Client: The target is an S24 family peptidase from Deinococcus, possibly just one domain of it.

Target sequence: MADLEKATGVDLGVVKAWTLAGSSPQTLAPVPNIHRVPVIGLASAGAPVADEQDERIIGWEYPAADEYRPHMLCLQVDGESMDNGEADGLRDGDRLYVDTRDLTLQEGKVYVVHVHGNGIVVKRARQLGNDWWLFSDNANFSPTRPDEATIIGRVYFHQPRGKRL

Starting binder, a 63-residue minibinder: SAEKKEKKLEKKFKKELRKLNEAGDKADDPEASEKNMKKWVRALFKYPKEHYKIMKEKKKLEQ

Computed backbone of the complex, before any changes:
């Protein structure tokens, strides 16, 4: 039961759920090629936290093969700073895939950044004239200059959470 | 000299970035342990503080 590894094909979360529900794996099985990535929770998006770490792993994500990137992580959105009030807003509880090797600012792209003195936040890059700015999609939150921040990576995939009714 | 100090800062920055990338490579292994994943995440969120220190020193040398 527990060691039904695929001889060929996809390494799915089924094997991991099975292992959790049953006894340990046994006898020779192919090594799974499922990439497990950390899900990072933040206390509150945009909240100032002097010298605090908000990079705690709160869970694990198993991206589909076409969404996986080397050096990626998953960020769970906390708060409303990127909720633009529209269907494509990044809302509390949503999950974001972050490519930590993609550090060059591009117009309109979304980044996870560390703002000195404020902690980890999610911002959208905009170029105004010759100057880059990092905006919250919620206009009630203040923008940030890039020289006040270090880019952690680019958000390249948005996985909205389901809604409770 | 200021140029020598700036070169040392750039070298330190590249070294820290290389260490971060090496930890990421270990974490990309499908068999990566939870310990290696935690090390990667810790390094990733520590790196911005080091980067800021280096950039701050670089600005002082340019003044």
């Amino acid at each position: 039961m527990a060691d039904l590894e695929k001889a060929t094909g996809v390494d799915l979360g089924v094997v991991k759920a099975w292992t959790l529900a049953g006894s340990s794996p046994q006898t020779l099985a192919p090594v799974p090629n499922i990439h497990r990535v950390p899900v990072i929770g933040l206390a509150s998006a945009g909240a100032p936290v002097a010298d605090e770490q908000d990079e705690r792993i709160i869970g694990w994500e198993y991206p589909a093969a076409d969404e996986y990137r080397p050096h990626m992580l998953c960020l769970q959105v906390d708060g409303e700073s990127m909720d633009n009030g529209e269907a494509d807003g990044l809302r509390d509880g949503d999950r974001l895939y972050v490519d930590t090797r993609d550090l060059t600012l591009q117009e309109g792209k979304v980044y996870v950044v560390h703002v000195h003195g404020n902690g980890i936040v999610v911002k959208r890059a905009r170029q105004l004239g010759n100057d880059w700015w990092l905006f919250s999609d919620n206009a009630n939150f203040s923008p940030t200059r890039p020289d006040e921040a270090t880019i952690i990576g680019r958000v390249y995939f948005h996985q909205p959470r389901g809604k409770r009714l | 000299s200021a140029e020598k100090k700036e070169k040392k800062l750039e070298k330190k920055f590249k070294k820290e970035l290389r260490k971060l990338n090496e930890a990421g490579d270990k974490a990309d292994d499908p068999e990566a342990s939870e310990k290696n994943m935690k090390k990667w995440v810790r390094a990733l969120f520590k790196y911005p503080k080091e980067h800021y220190k280096i950039m701050k020193e670089k600005k002082k040398l340019e003044q």

What is the site like?

Consultant: It includes target strands carrying Pro38, Ile40, Trp60, Leu73, Thr150 and Ile152, and loops carrying His35, Arg36, His71 and His116. The binder meets it with two helices and their connecting loop. All structures and outcomes here are computed, and none has been checked by experiment. Each candidate mutates the incumbent, the best binder so far, and is compared with it.

Client: Binder Tyr52, in the second helix, packs against target His116. Is p.Tyr52Asp predicted to be harmful or helpful?

Consultant: Neither, apparently, so the incumbent stays. The pose shifts, and aspartate both packs against His116 and hydrogen-bonds to it. That bond may offset the loss of the ring.

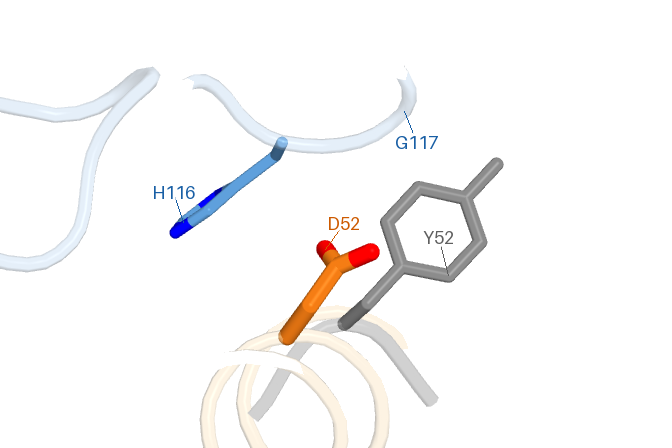
The p.Tyr52Asp mutation near target His116 and Gly117, with the old side chain gray, the new one orange and target residues blue. In every panel, a dashed line is a polar contact in that particular model; some don't hold up in repeat predictions, and the text doesn't count them.

Client: Trp40, in the same helix, rests on target His71 and Thr100. Is p.Trp40Glu a predicted improvement on the incumbent?

Consultant: No, a large step backward. Glutamate only grazes target His71 and Met72. It probably cannot replace the broad ring surface, and a charge is costly to shield from water.

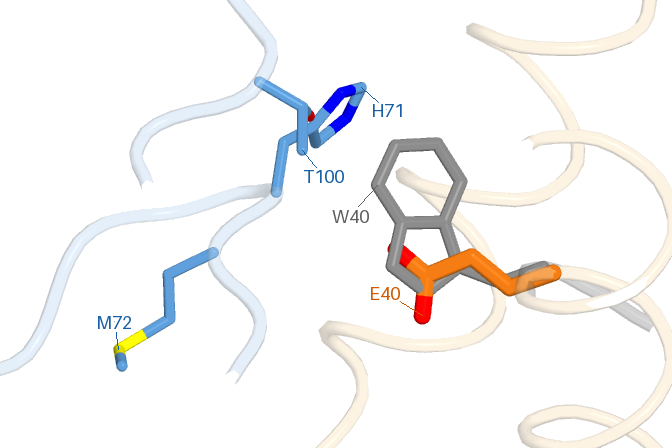
The p.Trp40Glu mutation with target His71, Met72 and Thr100.

Client: Next come p.Gly24Glu, p.Ala32Ile and p.Pro48Val together. Gly24, in the first helix, brushes target His71; loop residue Ala32 bonds through its backbone to target Arg36; and Pro48, in the second helix, lies against target His114, Thr150 and Ile152. Is predicted binding preserved?

Consultant: No, it's greatly reduced. Val48 keeps proline's partners and Glu24 forms a salt bridge with target Arg101, but Ile32 has no lasting contact. The pose shifts, costing binder Asp25 its bonds to target His71 and binder Asp28 its bond to target His35. Those losses may outweigh the bridge, though no single mutation can be blamed.

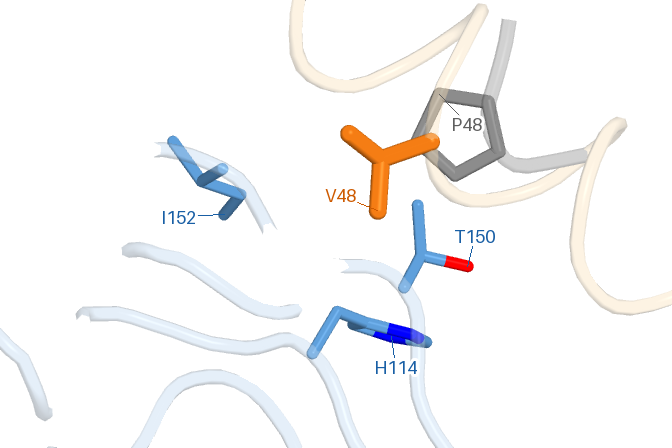
The p.Pro48Val mutation with target His114, Thr150 and Ile152.

Client: Leu44, midway along the second helix, touches target Leu73, Thr100 and Ile152. Is predicted binding better after p.Leu44Lys, or not?

Consultant: Not better; about unchanged, and the mutation is dropped. Lysine gives up Leu73 but still packs on Thr100 and Ile152, and bonds to the Thr100 backbone. Its carbon chain presumably stands in for leucine while its tip finds a polar partner.

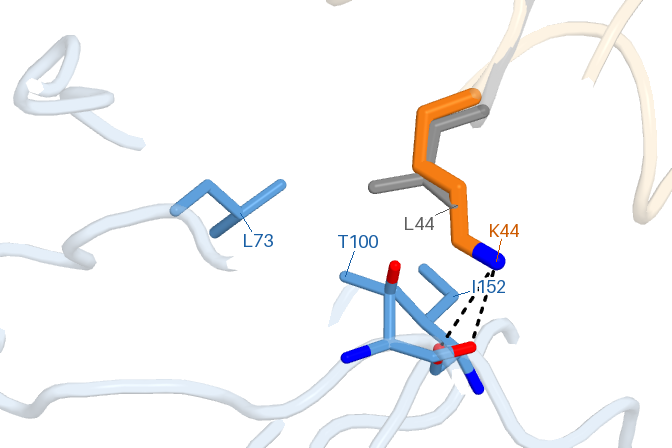
The p.Leu44Lys mutation with target Leu73, Thr100 and Ile152.

Client: Back to Trp40, against target His71 and Thr100. Is p.Trp40Phe harmful or helpful in the predictions?

Consultant: Helpful, apparently, and this becomes the incumbent. The pose shifts, and phenylalanine packs on His71 alone. The contacts don't explain the gain, but a smaller ring may let the helix settle better while keeping the aromatic surface that glutamate lacks.

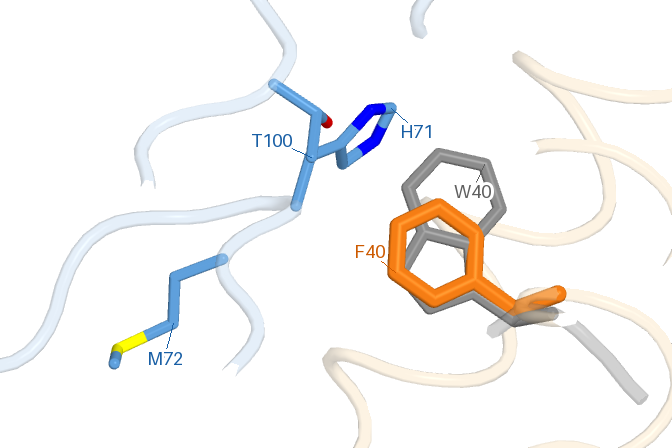
The p.Trp40Phe mutation with target His71, Met72 and Thr100, the old binder laid onto the new pose.

Client: Consider p.Leu17Phe, p.Asp28Asn and p.Val41Thr. In the first helix, Leu17 has no steady partner, while Asp28 bonds to target His35, Tyr68 and His71 and touches Pro70. In the second, Val41 packs on target Pro38, Ile40, Arg56 and Ile57. Is this a predicted improvement?

Consultant: No, a big step backward. Phe17 stays unengaged and Asn28 keeps aspartate's contacts, but Thr41 loses Arg56 and Ile57. Binder Leu44 and Phe45 also lose target Ile152 and Ala45, respectively. A hydroxyl in a nonpolar patch could be responsible, as could the lost charge at 28.

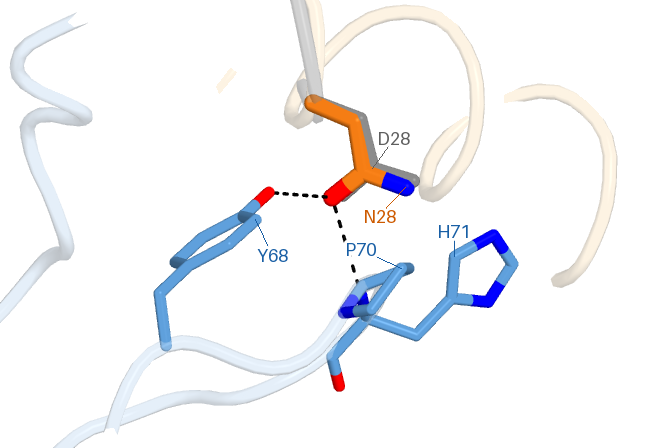
The p.Asp28Asn mutation with target Tyr68, Pro70 and His71.

Client: Now p.Arg42Gly, p.His51Val and p.Tyr52Arg, all in the second helix. Arg42 forms a salt bridge with target Glu52, His51 hydrogen-bonds to target Thr150, and Tyr52 leans on target His116. Is binding expected to be preserved?

Consultant: No, it's reduced. The pose shifts, and although Arg52 still meets His116, neither Gly42 nor Val51 holds a contact. The missing polar links are plausible causes, and glycine may also loosen the helix.

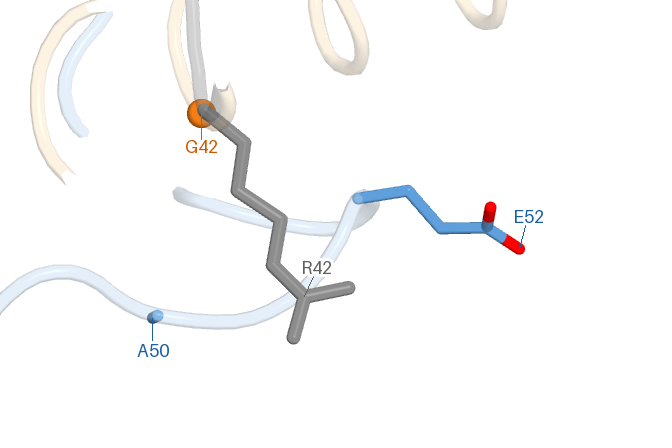
The p.Arg42Gly mutation with target Ala50 and Glu52.

Client: Take p.Phe13Lys, p.Pro30Tyr and p.Phe40Glu. Phe13, in the first helix, has no steady target contact; the loop's Pro30 touches target His35; and Phe40 sits on target His71. Is modelled binding better, or not?

Consultant: Not. It's far worse, with no reliable pose from which to read contacts. Glutamate at 40 is already unfavorable alone, making it a suspect, though the other mutations could disturb the binder's fold.

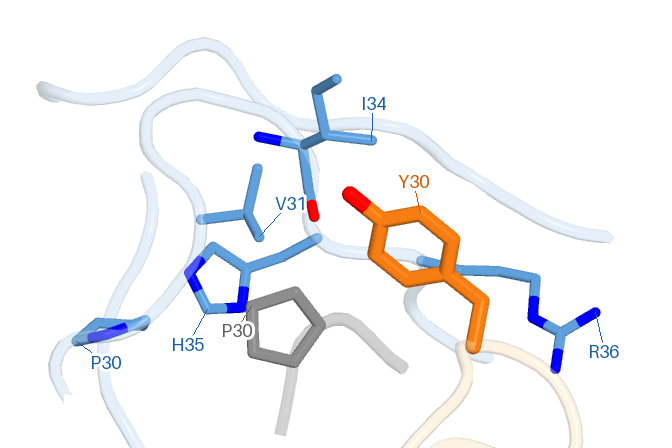
The p.Pro30Tyr variant laid onto the earlier pose, with target Pro30, Val31, Ile34, His35 and Arg36.

Client: Tyr47, in the second helix, packs on target Thr150 and bonds to the backbone of target Ile151. Is p.Tyr47Asn predicted to harm or help?

Consultant: Harm, apparently. Asparagine makes no persistent contact. It is probably too short to reach the strand that tyrosine engages with both ring and hydroxyl.

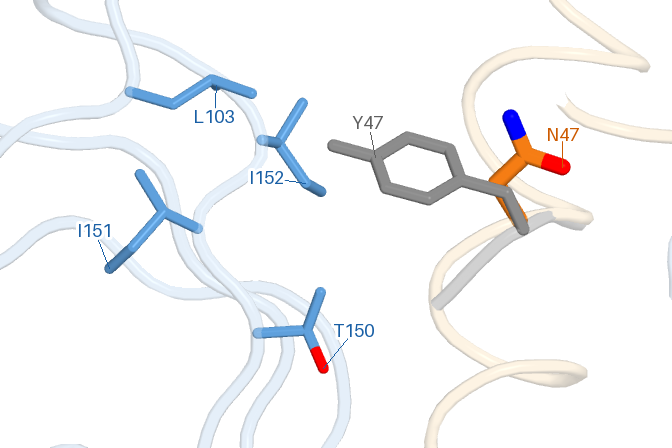
The p.Tyr47Asn mutation with target Leu103, Thr150, Ile151 and Ile152.

Client: What about p.Glu6Arg, p.Glu10Met and p.Glu34Gln? Glu6 and Glu10, in the first helix, lack steady partners, and Glu34, early in the second, rests on target Trp60. Do the predictions show an improvement?

Consultant: No, a large step backward, in a different pose. Arg6 bonds to target His116, Met10 packs on target His114 and His116, and Gln34 keeps Trp60 while bonding to target Arg36. These contacts don't explain the decline; they may simply belong to a poorer arrangement.

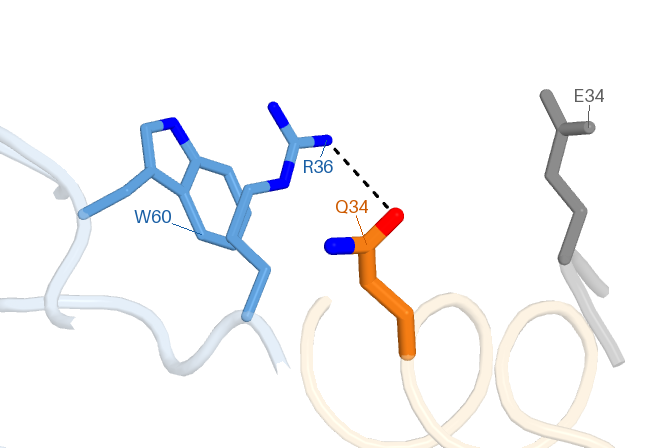
The p.Glu34Gln mutation with target Arg36 and Trp60, the old binder laid onto the new pose.

Client: Next are p.Lys7Arg, p.Glu34Asp and p.Phe45Leu. Lys7, in the first helix, has no regular partner. In the second, Glu34 touches target Trp60, and Phe45 touches target Ile40, Ala45, Arg56 and Ile120. Is predicted binding preserved?

Consultant: Preserved and improved, so all three join Phe40 in the incumbent. Arg7 stays unengaged, Asp34 trades Trp60 for a salt bridge with target Arg36, and Leu45 keeps Ala45 and Arg56. Binder Met37 gains target Pro38, and binder Met55 gains target His116. The charge pairing or a less bulky fit may help, but neither is isolated.

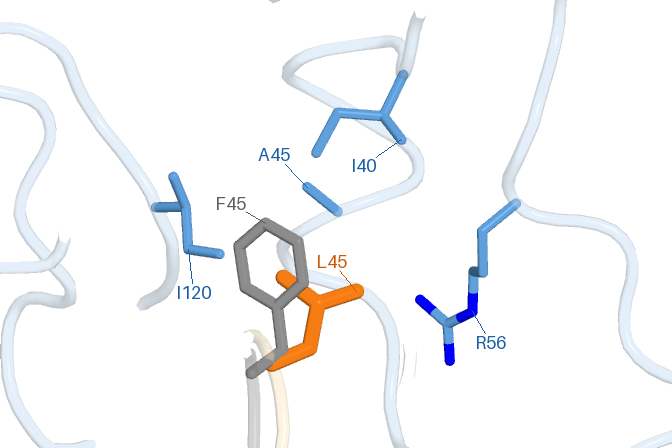
The p.Phe45Leu mutation with target Ile40, Ala45, Arg56 and Ile120.

Client: Met37, in the second helix, lies against target Arg36, Pro38 and Trp60. Is computed binding better after p.Met37His, or not?

Consultant: Not better; much the same, so methionine stays. Histidine packs on the same partners, suggesting that either a flexible chain or a flat ring can cover this surface.

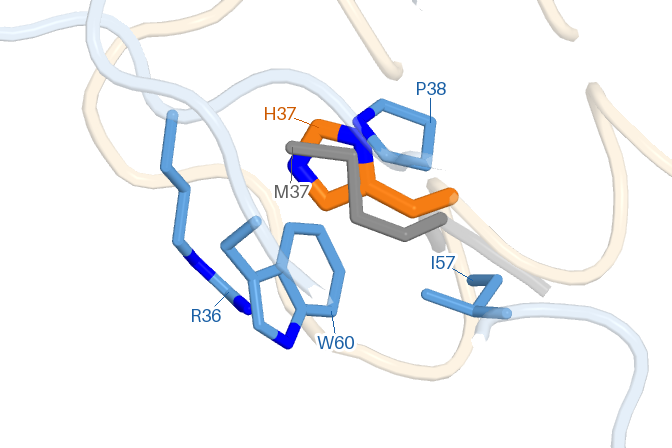
The p.Met37His mutation with target Arg36, Pro38, Ile57 and Trp60.

Client: Lys49, further along that helix, touches target Val49. Is p.Lys49Pro expected to be harmful or helpful?

Consultant: Very harmful, apparently, and no trustworthy pose emerges. Proline lacks the backbone hydrogen a helix needs, and placed directly after binder Pro48 it probably distorts the helix carrying most of the interface.

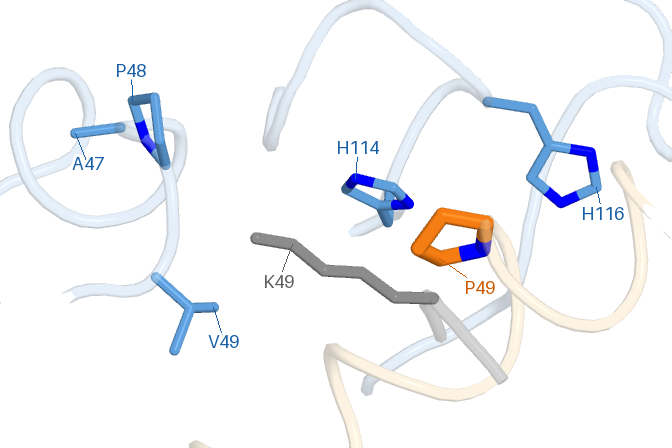
The p.Lys49Pro variant laid onto the earlier pose, with target Ala47, Pro48, Val49, His114 and His116.

Client: Tyr52 still packs against target His116. Is p.Tyr52Gln predicted to improve on the incumbent?

Consultant: No, roughly equal, so tyrosine remains. Glutamine keeps His116 and bonds to the backbone of target Gly117. As with aspartate, a polar side chain seems an adequate substitute here.

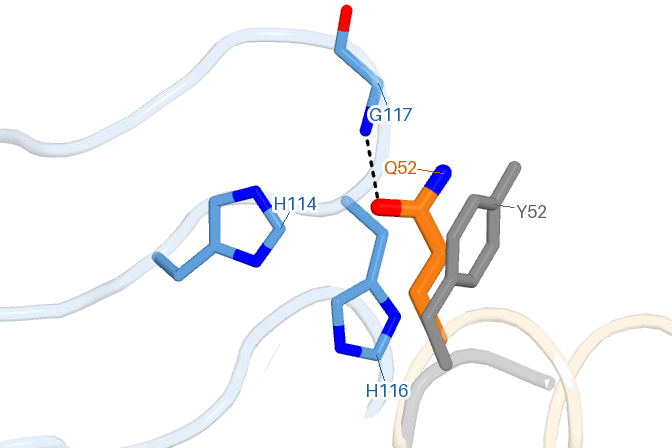
The p.Tyr52Gln mutation with target His114, His116 and Gly117.

Client: Arg18, in the first helix, makes no sustained target contact. Is modelled binding preserved with p.Arg18Ile?

Consultant: Yes, essentially preserved, and the incumbent stands. Isoleucine finds no partner either, which probably explains why the swap matters so little.

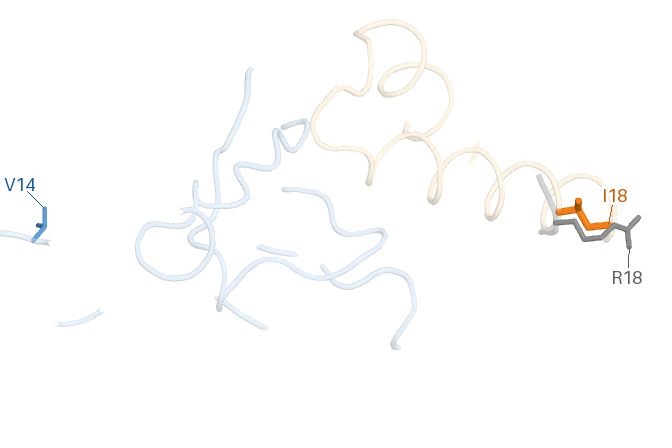
The p.Arg18Ile mutation with target Val14.

Client: Asp28 bonds through its backbone to target His35, also bonds to target Tyr68 and the His71 backbone, and touches target Pro70. Is predicted binding better after p.Asp28Arg, or not?

Consultant: Not. It's much worse. Arginine packs on Pro70 and His71, but the hydrogen bonds vanish. A long, positive side chain presumably cannot reproduce the geometry of a short hydrogen-bond acceptor.

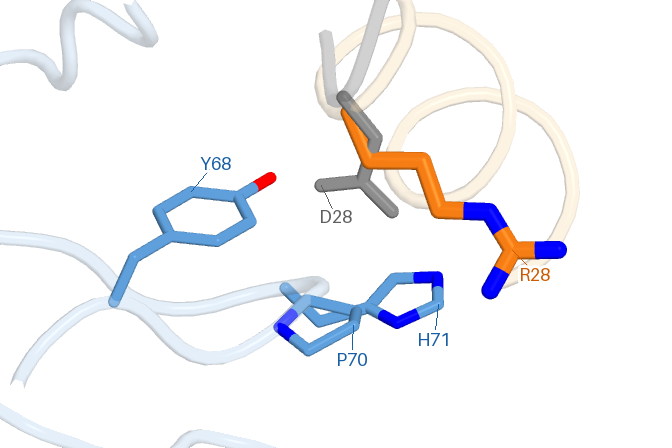
The p.Asp28Arg mutation with target Tyr68, Pro70 and His71.

Client: Consider p.Glu22Ala, p.Lys38Arg and p.Lys49Pro. Glu22, in the first helix, has no steady partner. In the second, Lys38 forms a salt bridge with target Glu55, and Lys49 touches target Val49. Harmful or helpful, by prediction?

Consultant: Very harmful, apparently, with no dependable pose. Proline at 49 does that by itself, so this says little about the other mutations.

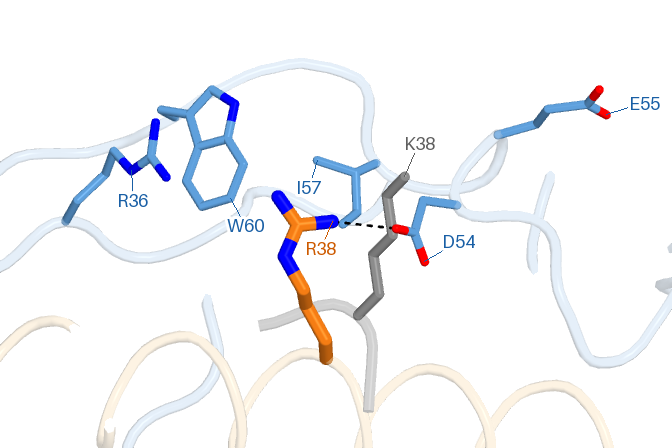
The p.Lys38Arg mutation with target Arg36, Asp54, Glu55, Ile57 and Trp60.

Client: Which design comes out best overall?

Consultant: The one carrying p.Lys7Arg, p.Glu34Asp, p.Trp40Phe and p.Phe45Leu. It is predicted to bind better than the starting design, with a confidently modelled interface.

Final sequence: SAEKKERKLEKKFKKELRKLNEAGDKADDPEASDKNMKKFVRALLKYPKEHYKIMKEKKKLEQ

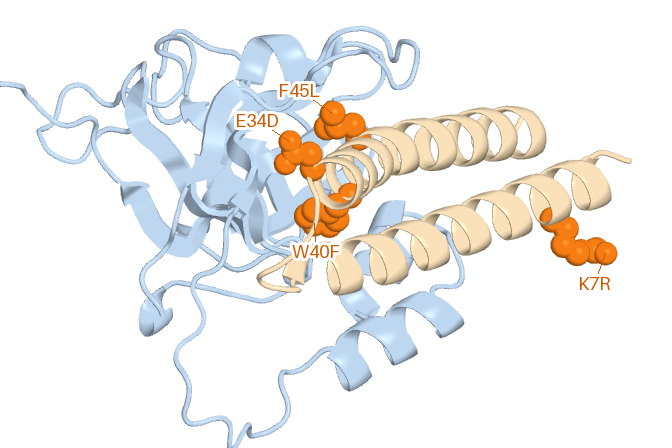
The final complex, with the target pale blue, the binder pale orange and side chains that differ from the start as orange spheres.

Client: So what does this target want from a binder?

Consultant: The predictions favor an intact second helix laid across the target's strands. They prefer phenylalanine at binder position 40, against target His71, and tyrosine at 47, reaching target Thr150 and Ile151. Binder Val41, Leu44, Leu45 and Pro48 supply nonpolar packing, although 44 also accepts lysine. At the end of the first helix, they favor a short acceptor, aspartate at 28, bonded to the target's Tyr68 and His71 loop.

The best design also pairs binder Asp34 with target Arg36, Lys38 with target Glu55, Arg42 with target Glu52, and His51 with target Thr150, though none of these is tested alone. Binder positions 18, 37 and 52 tolerate the single substitutions tried.

The predictions argue against glutamate at 40, arginine at 28, asparagine at 47 and proline at 49, and against buying new contacts at the expense of the existing hydrogen bonds and pose.